# Fitting a minibinder to a bacterial YCII-related protein

The binder covers a mostly helical surface on its target, a bacterial YCII-related domain-containing protein. Alanines and other nonpolar side chains make up much of this patch, with a glutamate and an arginine among them.

Target sequence: MYILLLTYTAPLEAVDAELEAHKVWVGEHFATGAFVLAGRRVPRSGGFILATGLAREALDRIIAADPFVTAGVAVYDVYEVAPTKAADALKGLLPAD

Starting 80-residue minibinder: SKYSEEAKALLREFAERARRGIEEGASSEELDALVVRILQRLRKEFGGSDPAHYIELLSRVIEAPSFEELLRVLEEAIAQ

A model of the two together, with the target as the first chain:
Amino acid sequence: MYILLLTYTAPLEAVDAELEAHKVWVGEHFATGAFVLAGRRVPRSGGFILATGLAREALDRIIAADPFVTAGVAVYDVYEVAPTKAADALKGLLPAD
Amino acid sequence: SKYSEEAKALLREFAERARRGIEEGASSEELDALVVRILQRLRKEFGGSDPAHYIELLSRVIEAPSFEELLRVLEEAIAQ
């Protein structure tokens, strides 16, 4: 499992110009099952994504295809994590399931 | 046919690039770059309306470990 932290590197006007294409990209990877949770950082400075079920190489390909990355308006920090505990609604994210 | 003739033409273009990657002994970085380009172009063609066969194609393209497997994925999609 991976935690993706997205940080805006451009003014919000430039980020907003790419926002619709970015949302399409997000939706595609929810449909593939690669993304299981996503949201915006507070205050507005970027976002986060929880990704699962794929190798780092496949994740890097997905990230590189993000319209925010290709337009140069955001960057990702990626952290590999191993979930050891989850609330009942999220227990399917644990490795034993 | 699951894809339009325009979509199949795009998939054939990428299949040719994958064949060249095999013939030229292209690097893993070049494989990654081709996969990323495919994802960008397919999003432009199919973005916002995602039938199940498109999502399956995306999943297989993302995980392709070699130009040989990527070519197989693209050829199977063209045949559909």

Binder helix 2 lies across target R61, A64 and A65 and reaches toward target V24, W25 and P67. Binder helix 3 covers target E28, A31 and T32, then continues to target A58 and I62. All structures here are predicted, and every outcome is computed from their interfaces rather than measured.

Each variant adds mutations to the running best binder, initially the starting design, and is compared with it.

## Helix 2 and the end of helix 3

With Q40V and E63R, predicted affinity rises. Binder V40 rests against target A65 as the glutamine did, and a small hydrocarbon plausibly suits that alanine's methyl group better. Binder E63 only grazed target A58 and R61, whereas R63 hydrogen-bonds to the backbone of target G53. Meanwhile, binder I62 loses contact with target H29 and A58. Either mutation could supply the gain, and both enter the running best.

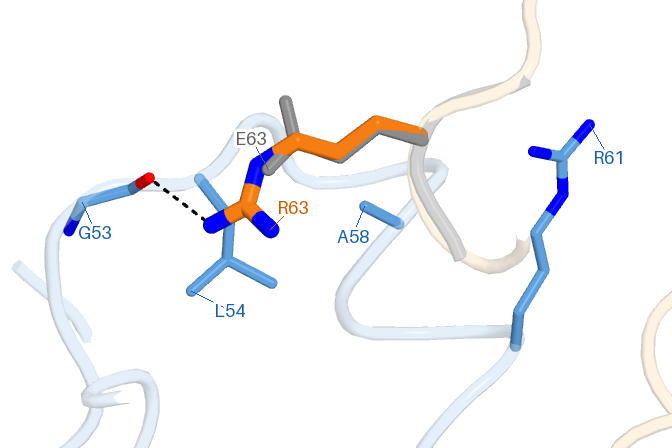
E63R near target G53, L54, A58 and R61, with the old side chain in gray, the new one in orange and target residues in blue. Only one of the repeated predictions is pictured each time, with dashes for its possible hydrogen bonds; the text counts only contacts that most of the models share.

The pair V36I and A64R is predicted to be strongly deleterious. In the running best, binder V36 nestles among target R61, A64 and A65, while the binder's own A64 makes a backbone hydrogen bond to target R61. Both replacements are larger, so crowding is possible, but the variant cannot be placed reliably on the target. Neither mutation is kept.

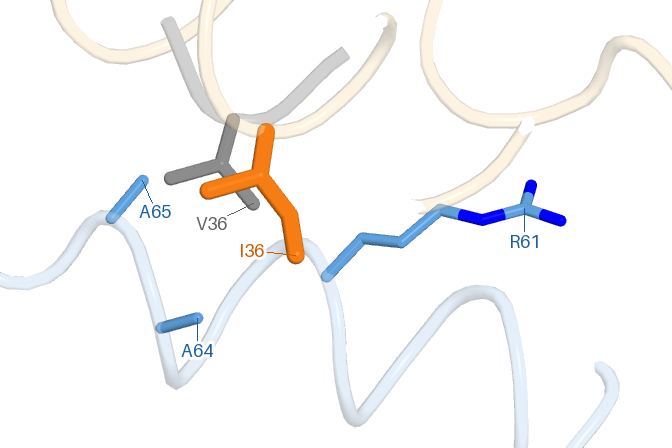
V36I beside target R61, A64 and A65.

Combining I55T with the reversion R63E is predicted to be beneficial. Binder I55 touched target A31 and T32; the smaller T55 touches only T32, whose partly polar side chain may favor a similar neighbor. Binder E63 exchanges the arginine's hydrogen bond for contact with target L54.

Elsewhere, binder P51 meets target E28, binder I62 regains target H29 and A58, and binder D50 no longer sits near target E28, which may relieve repulsion between the acids. Binder R43 loses its hydrogen bond to the backbone of target A65. The credit cannot be divided between the mutations. This variant becomes the running best, differing from the start by Q40V and I55T.

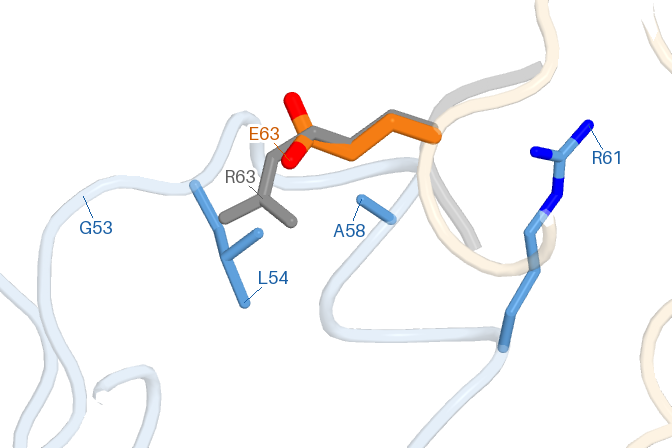
R63E with target G53, L54, A58 and R61.

## Around target E28

L42A and R43Q together make predicted affinity fall sharply. Binder L42 only brushes target E28, but R43 stretches along target V24, W25, E28 and P67. Arginine offers both a long nonpolar stem and a charge complementary to glutamate, whereas glutamine is shorter and neutral. That may explain the loss, although the variant has no dependable pose and the leucine could also matter to the binder's fold.

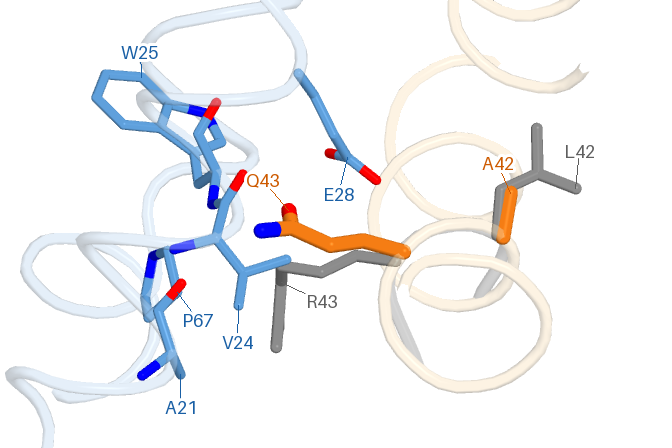
R43Q and L42A laid onto the earlier design's pose, near target A21, V24, W25, E28 and P67.

A variant carrying Y54R and L58H is predicted to be highly deleterious. Binder Y54 normally lies against target E28 and hydrogen-bonds to it, while L58 covers target E28 and T32. The modelled complex becomes too uncertain to show new contacts. An arginine near a glutamate looks attractive, but here it apparently cannot make up for replacing the ring and the leucine.

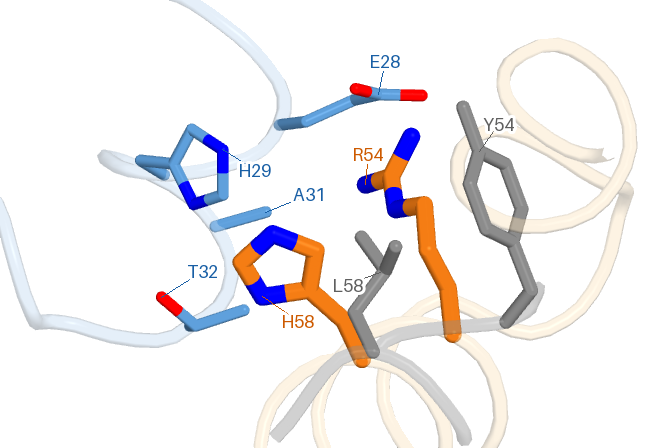
L58H and Y54R superimposed on the earlier design's pose, with target E28, H29, A31 and T32.

When L58I is paired with E63D, predicted affinity falls steeply. Binder I58 still meets target E28 and T32, but the shorter D63 only skims target L54, A58 and R61. Binder P51 and Y54 both lose target E28, including the tyrosine's hydrogen bond. Isoleucine branches closer to the backbone than leucine and may shift the helix, suggesting how conservative mutations can disturb their neighbors.

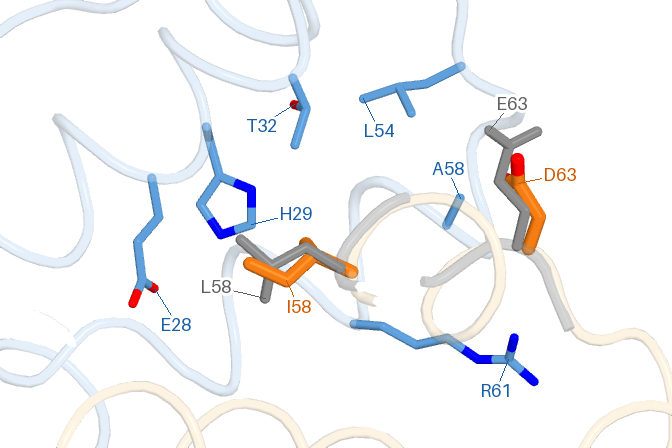
L58I and E63D among target E28, H29, T32, L54, A58 and R61.

## Around target R61 and A65

L31I with V61L is predicted to be deleterious. Binder position 31 stays at the fringe of target R61, while binder position 61 goes from marginal contact to a backbone hydrogen bond with it. Binder R43 regains its bond to the backbone of target A65, and binder E63 loses target L54. These contacts do not clearly explain the decline.

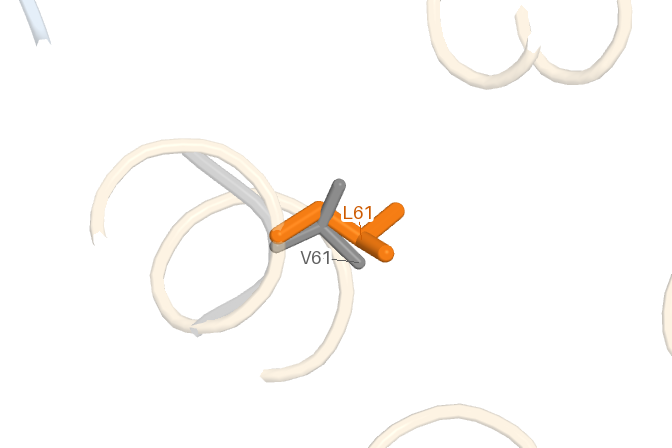
V61L, with no target residue close enough to be drawn.

Introducing D32Q and V35Y brings a large fall in predicted affinity. In the running best, binder D32 forms a salt bridge with target R61, and binder V35 lies against the same arginine. Glutamine removes the negative charge and tyrosine adds considerable bulk. Either could be responsible, and no trustworthy pose emerges to distinguish them.

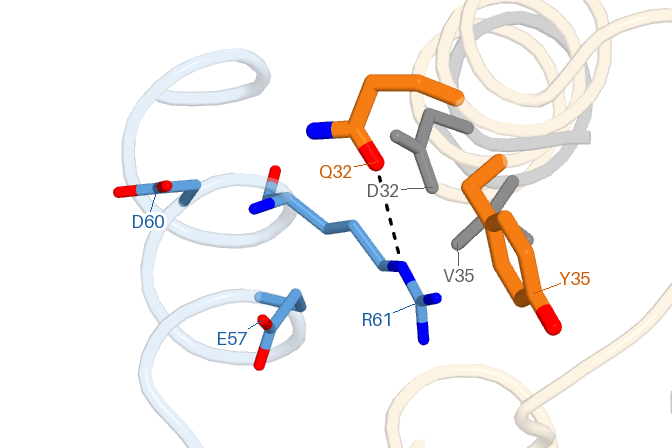
D32Q and V35Y near target E57, D60 and R61.

For V36A plus L58Q, the prediction is strongly deleterious. Alanine trims the binder side chain that covers target R61, A64 and A65, while glutamine puts a polar amide where leucine meets target E28 and T32. Weaker nonpolar packing on both helices is a reasonable inference, though the variant's position on the target is uncertain.

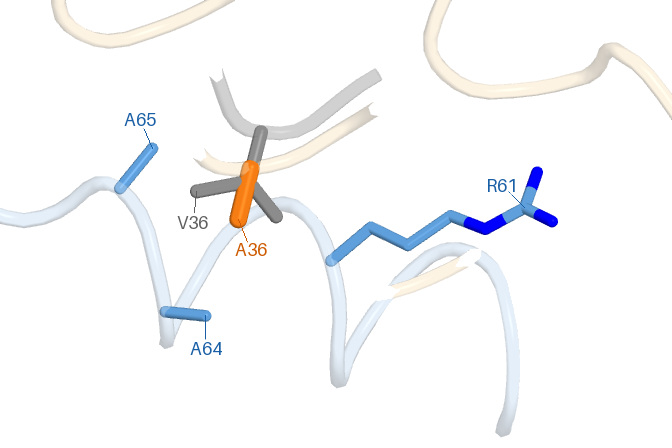
V36A alongside target R61, A64 and A65.

V40I together with G47E is predicted to be neutral. Binder I40 touches target A65 just as valine does. Binder G47 was at the edge of target V24, and E47 finds no lasting partner, while binder R43 recovers its bond to the backbone of target A65. Both sites seem to have room for these larger residues, but the running best stays as it is.

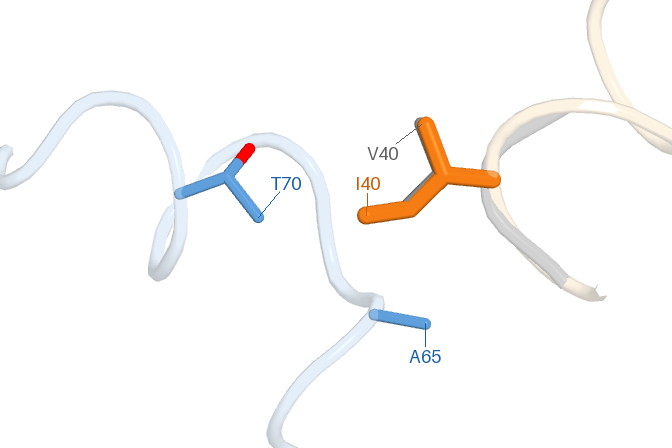
V40I next to target A65 and T70.

## Packing along both binder helices

With H53F and Y54S, predicted affinity falls markedly. Neither histidine nor phenylalanine at binder position 53 engages the target steadily. Binder S54 keeps a hydroxyl but loses the tyrosine's packing and hydrogen bond with target E28, presumably for lack of reach. Binder P51 also leaves target E28, and binder I62 leaves target H29.

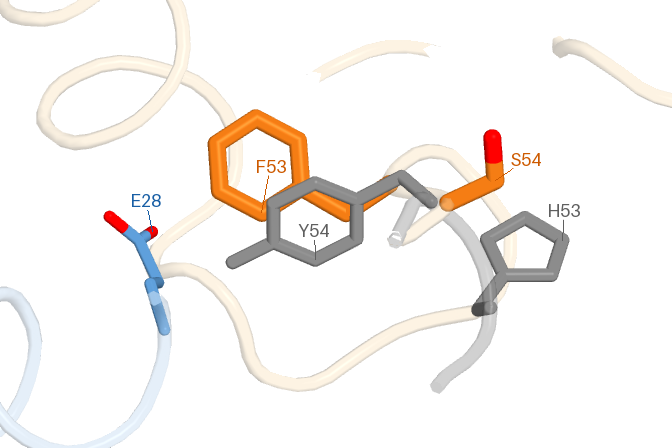
Y54S and H53F with target E28.

The combination of L31W and L39F is predicted to be severely deleterious. Binder L31 hardly reaches target R61, whereas L39 sits directly against target R61 and A65. The aromatic rings may overfill the interface or the binder's own core, but without a reliable complex this remains conjecture.

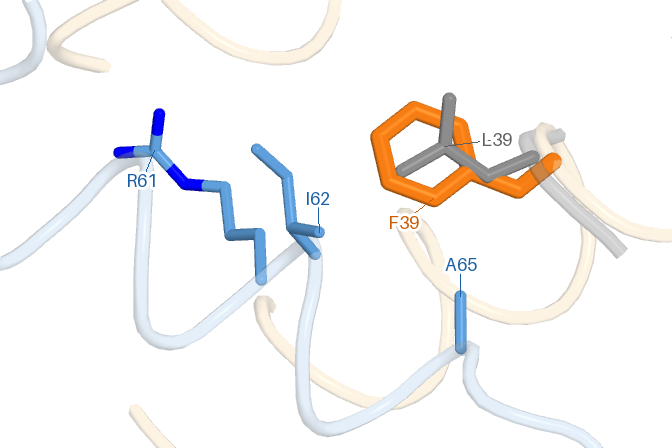
L39F near target R61, I62 and A65.

After S59N and I62Y, predicted affinity falls far below that of the running best. Binder S59 has only glancing contact with target T32. Binder I62, however, fits among target H29, A58 and I62 and makes a backbone hydrogen bond to target R61. A long, flat tyrosine may not suit the space that isoleucine fills, although the variant yields no convincing pose to check.

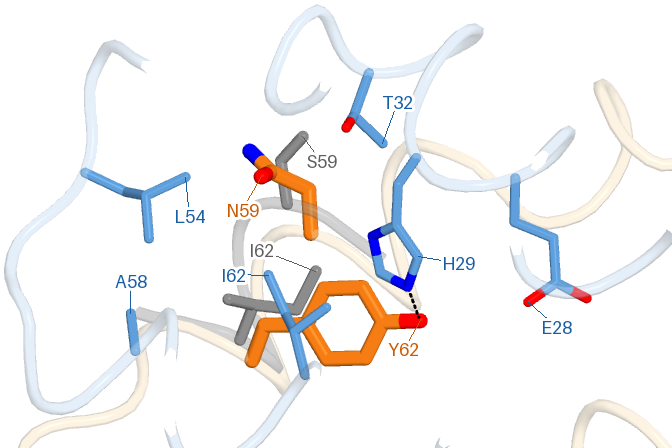
I62Y and S59N with target E28, H29, T32, L54, A58 and I62.

Y54L alongside E63R is predicted to be deleterious. Leucine at binder position 54 cannot supply the tyrosine's hydrogen bond to target E28 and makes no stable target contact. Binder R63 again bonds to the backbone of target G53, replacing the glutamate's contact with target L54, and binder L58 loses target T32. The added hydrogen bond apparently does not offset these losses.

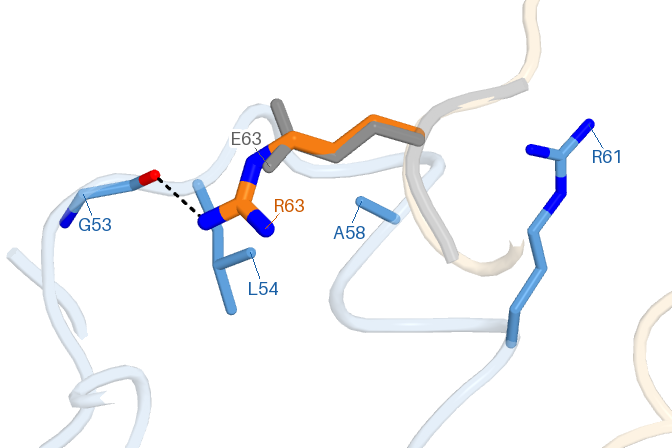
E63R beside target G53, L54, A58 and R61.

Pairing L39A with Y54N makes predicted affinity fall substantially. Binder A39 gives up the leucine's packing on target R61 and scarcely reaches target A65, while N54 has no steady hold on the target. Binder L58 trades target T32 for H29, binder P51 loses target E28, and binder I62 loses target H29. Shortening both side chains probably leaves the interface underfilled.

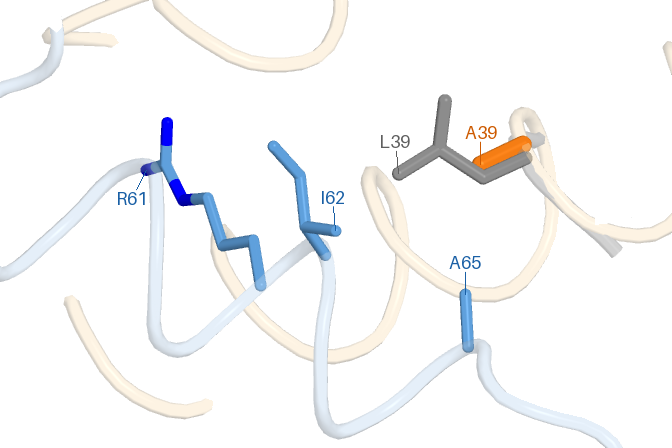
L39A with target R61, I62 and A65.

R43N with the reversion T55I is predicted to be strongly deleterious. Binder N43 hydrogen-bonds to target E28 but gives up the arginine's broad contact with target V24, W25, E28 and P67. Binder I55 adds target A31 to its contact with T32, and binder P51 loses target E28. One polar bond may be a poor exchange for so much packing, though the reversion may contribute too.

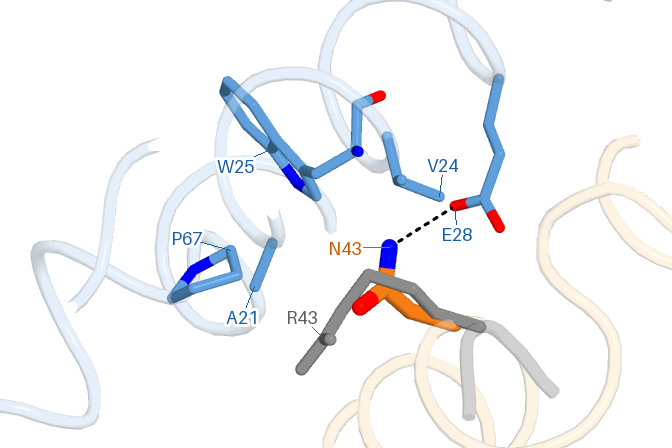
R43N near target A21, V24, W25, E28 and P67.

With L39M and E63Y, predicted affinity falls sharply. Both new side chains extend their contacts: binder M39 adds target I62 to R61 and A65, and binder Y63 adds target A58 to L54. Yet binder Y54 loses both its packing and its hydrogen bond with target E28, and binder L58 loses target T32. The local gains seem to come at the expense of helix 3's fit.

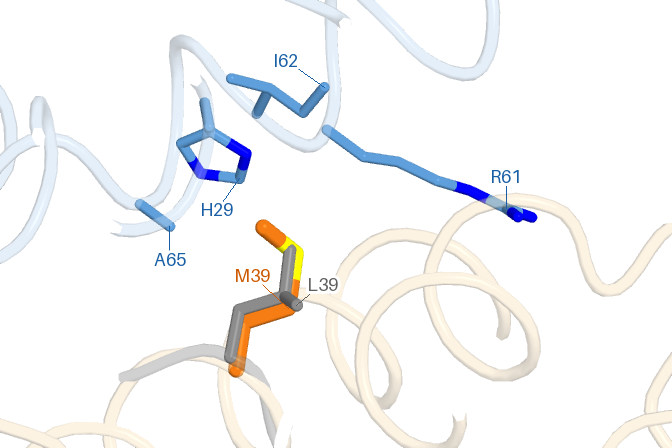
L39M among target H29, R61, I62 and A65.

## The whole interface

The best design overall carries Q40V and I55T, with position 63 back at glutamate. Its predicted affinity is far above that of the start, although neither mutation is tested alone.

Final sequence: SKYSEEAKALLREFAERARRGIEEGASSEELDALVVRILVRLRKEFGGSDPAHYTELLSRVIEAPSFEELLRVLEEAIAQ

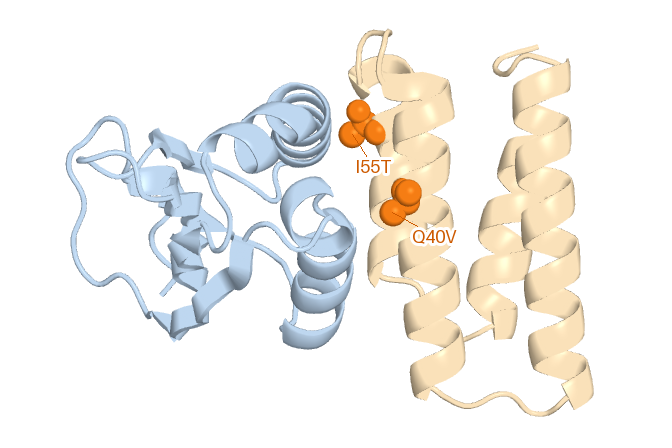
The final complex, with the target in pale blue, the binder in pale orange and side chains that differ from the start as orange spheres.

On binder helix 2, the predictions favor an acid at position 32 to pair with target R61, and moderately sized aliphatic residues at 35, 36, 39 and 40 to cover target R61, A64 and A65. Valine and isoleucine both appear acceptable at 40. A long arginine at 43 spans target V24, W25, E28 and P67.

On binder helix 3, they favor tyrosine at 54 to reach target E28, with P51 packing nearby, threonine at 55 and leucine at 58 against target T32, and isoleucine at 62 among target H29, A58 and I62. Backbone hydrogen bonds link binder positions 62 and 64 to target R61. Position 63 is less settled, since glutamate and arginine each appear in an improved variant.

Because the mutations come in pairs, single-site preferences remain inferences. The predictions argue against aromatic bulk at binder positions 35, 39 and 62, resizing 36 or 39, removing the charge at 32, shortening 43, and replacing Y54 or L58. They favor preserving the fit around target E28 and R61 over adding isolated contacts elsewhere.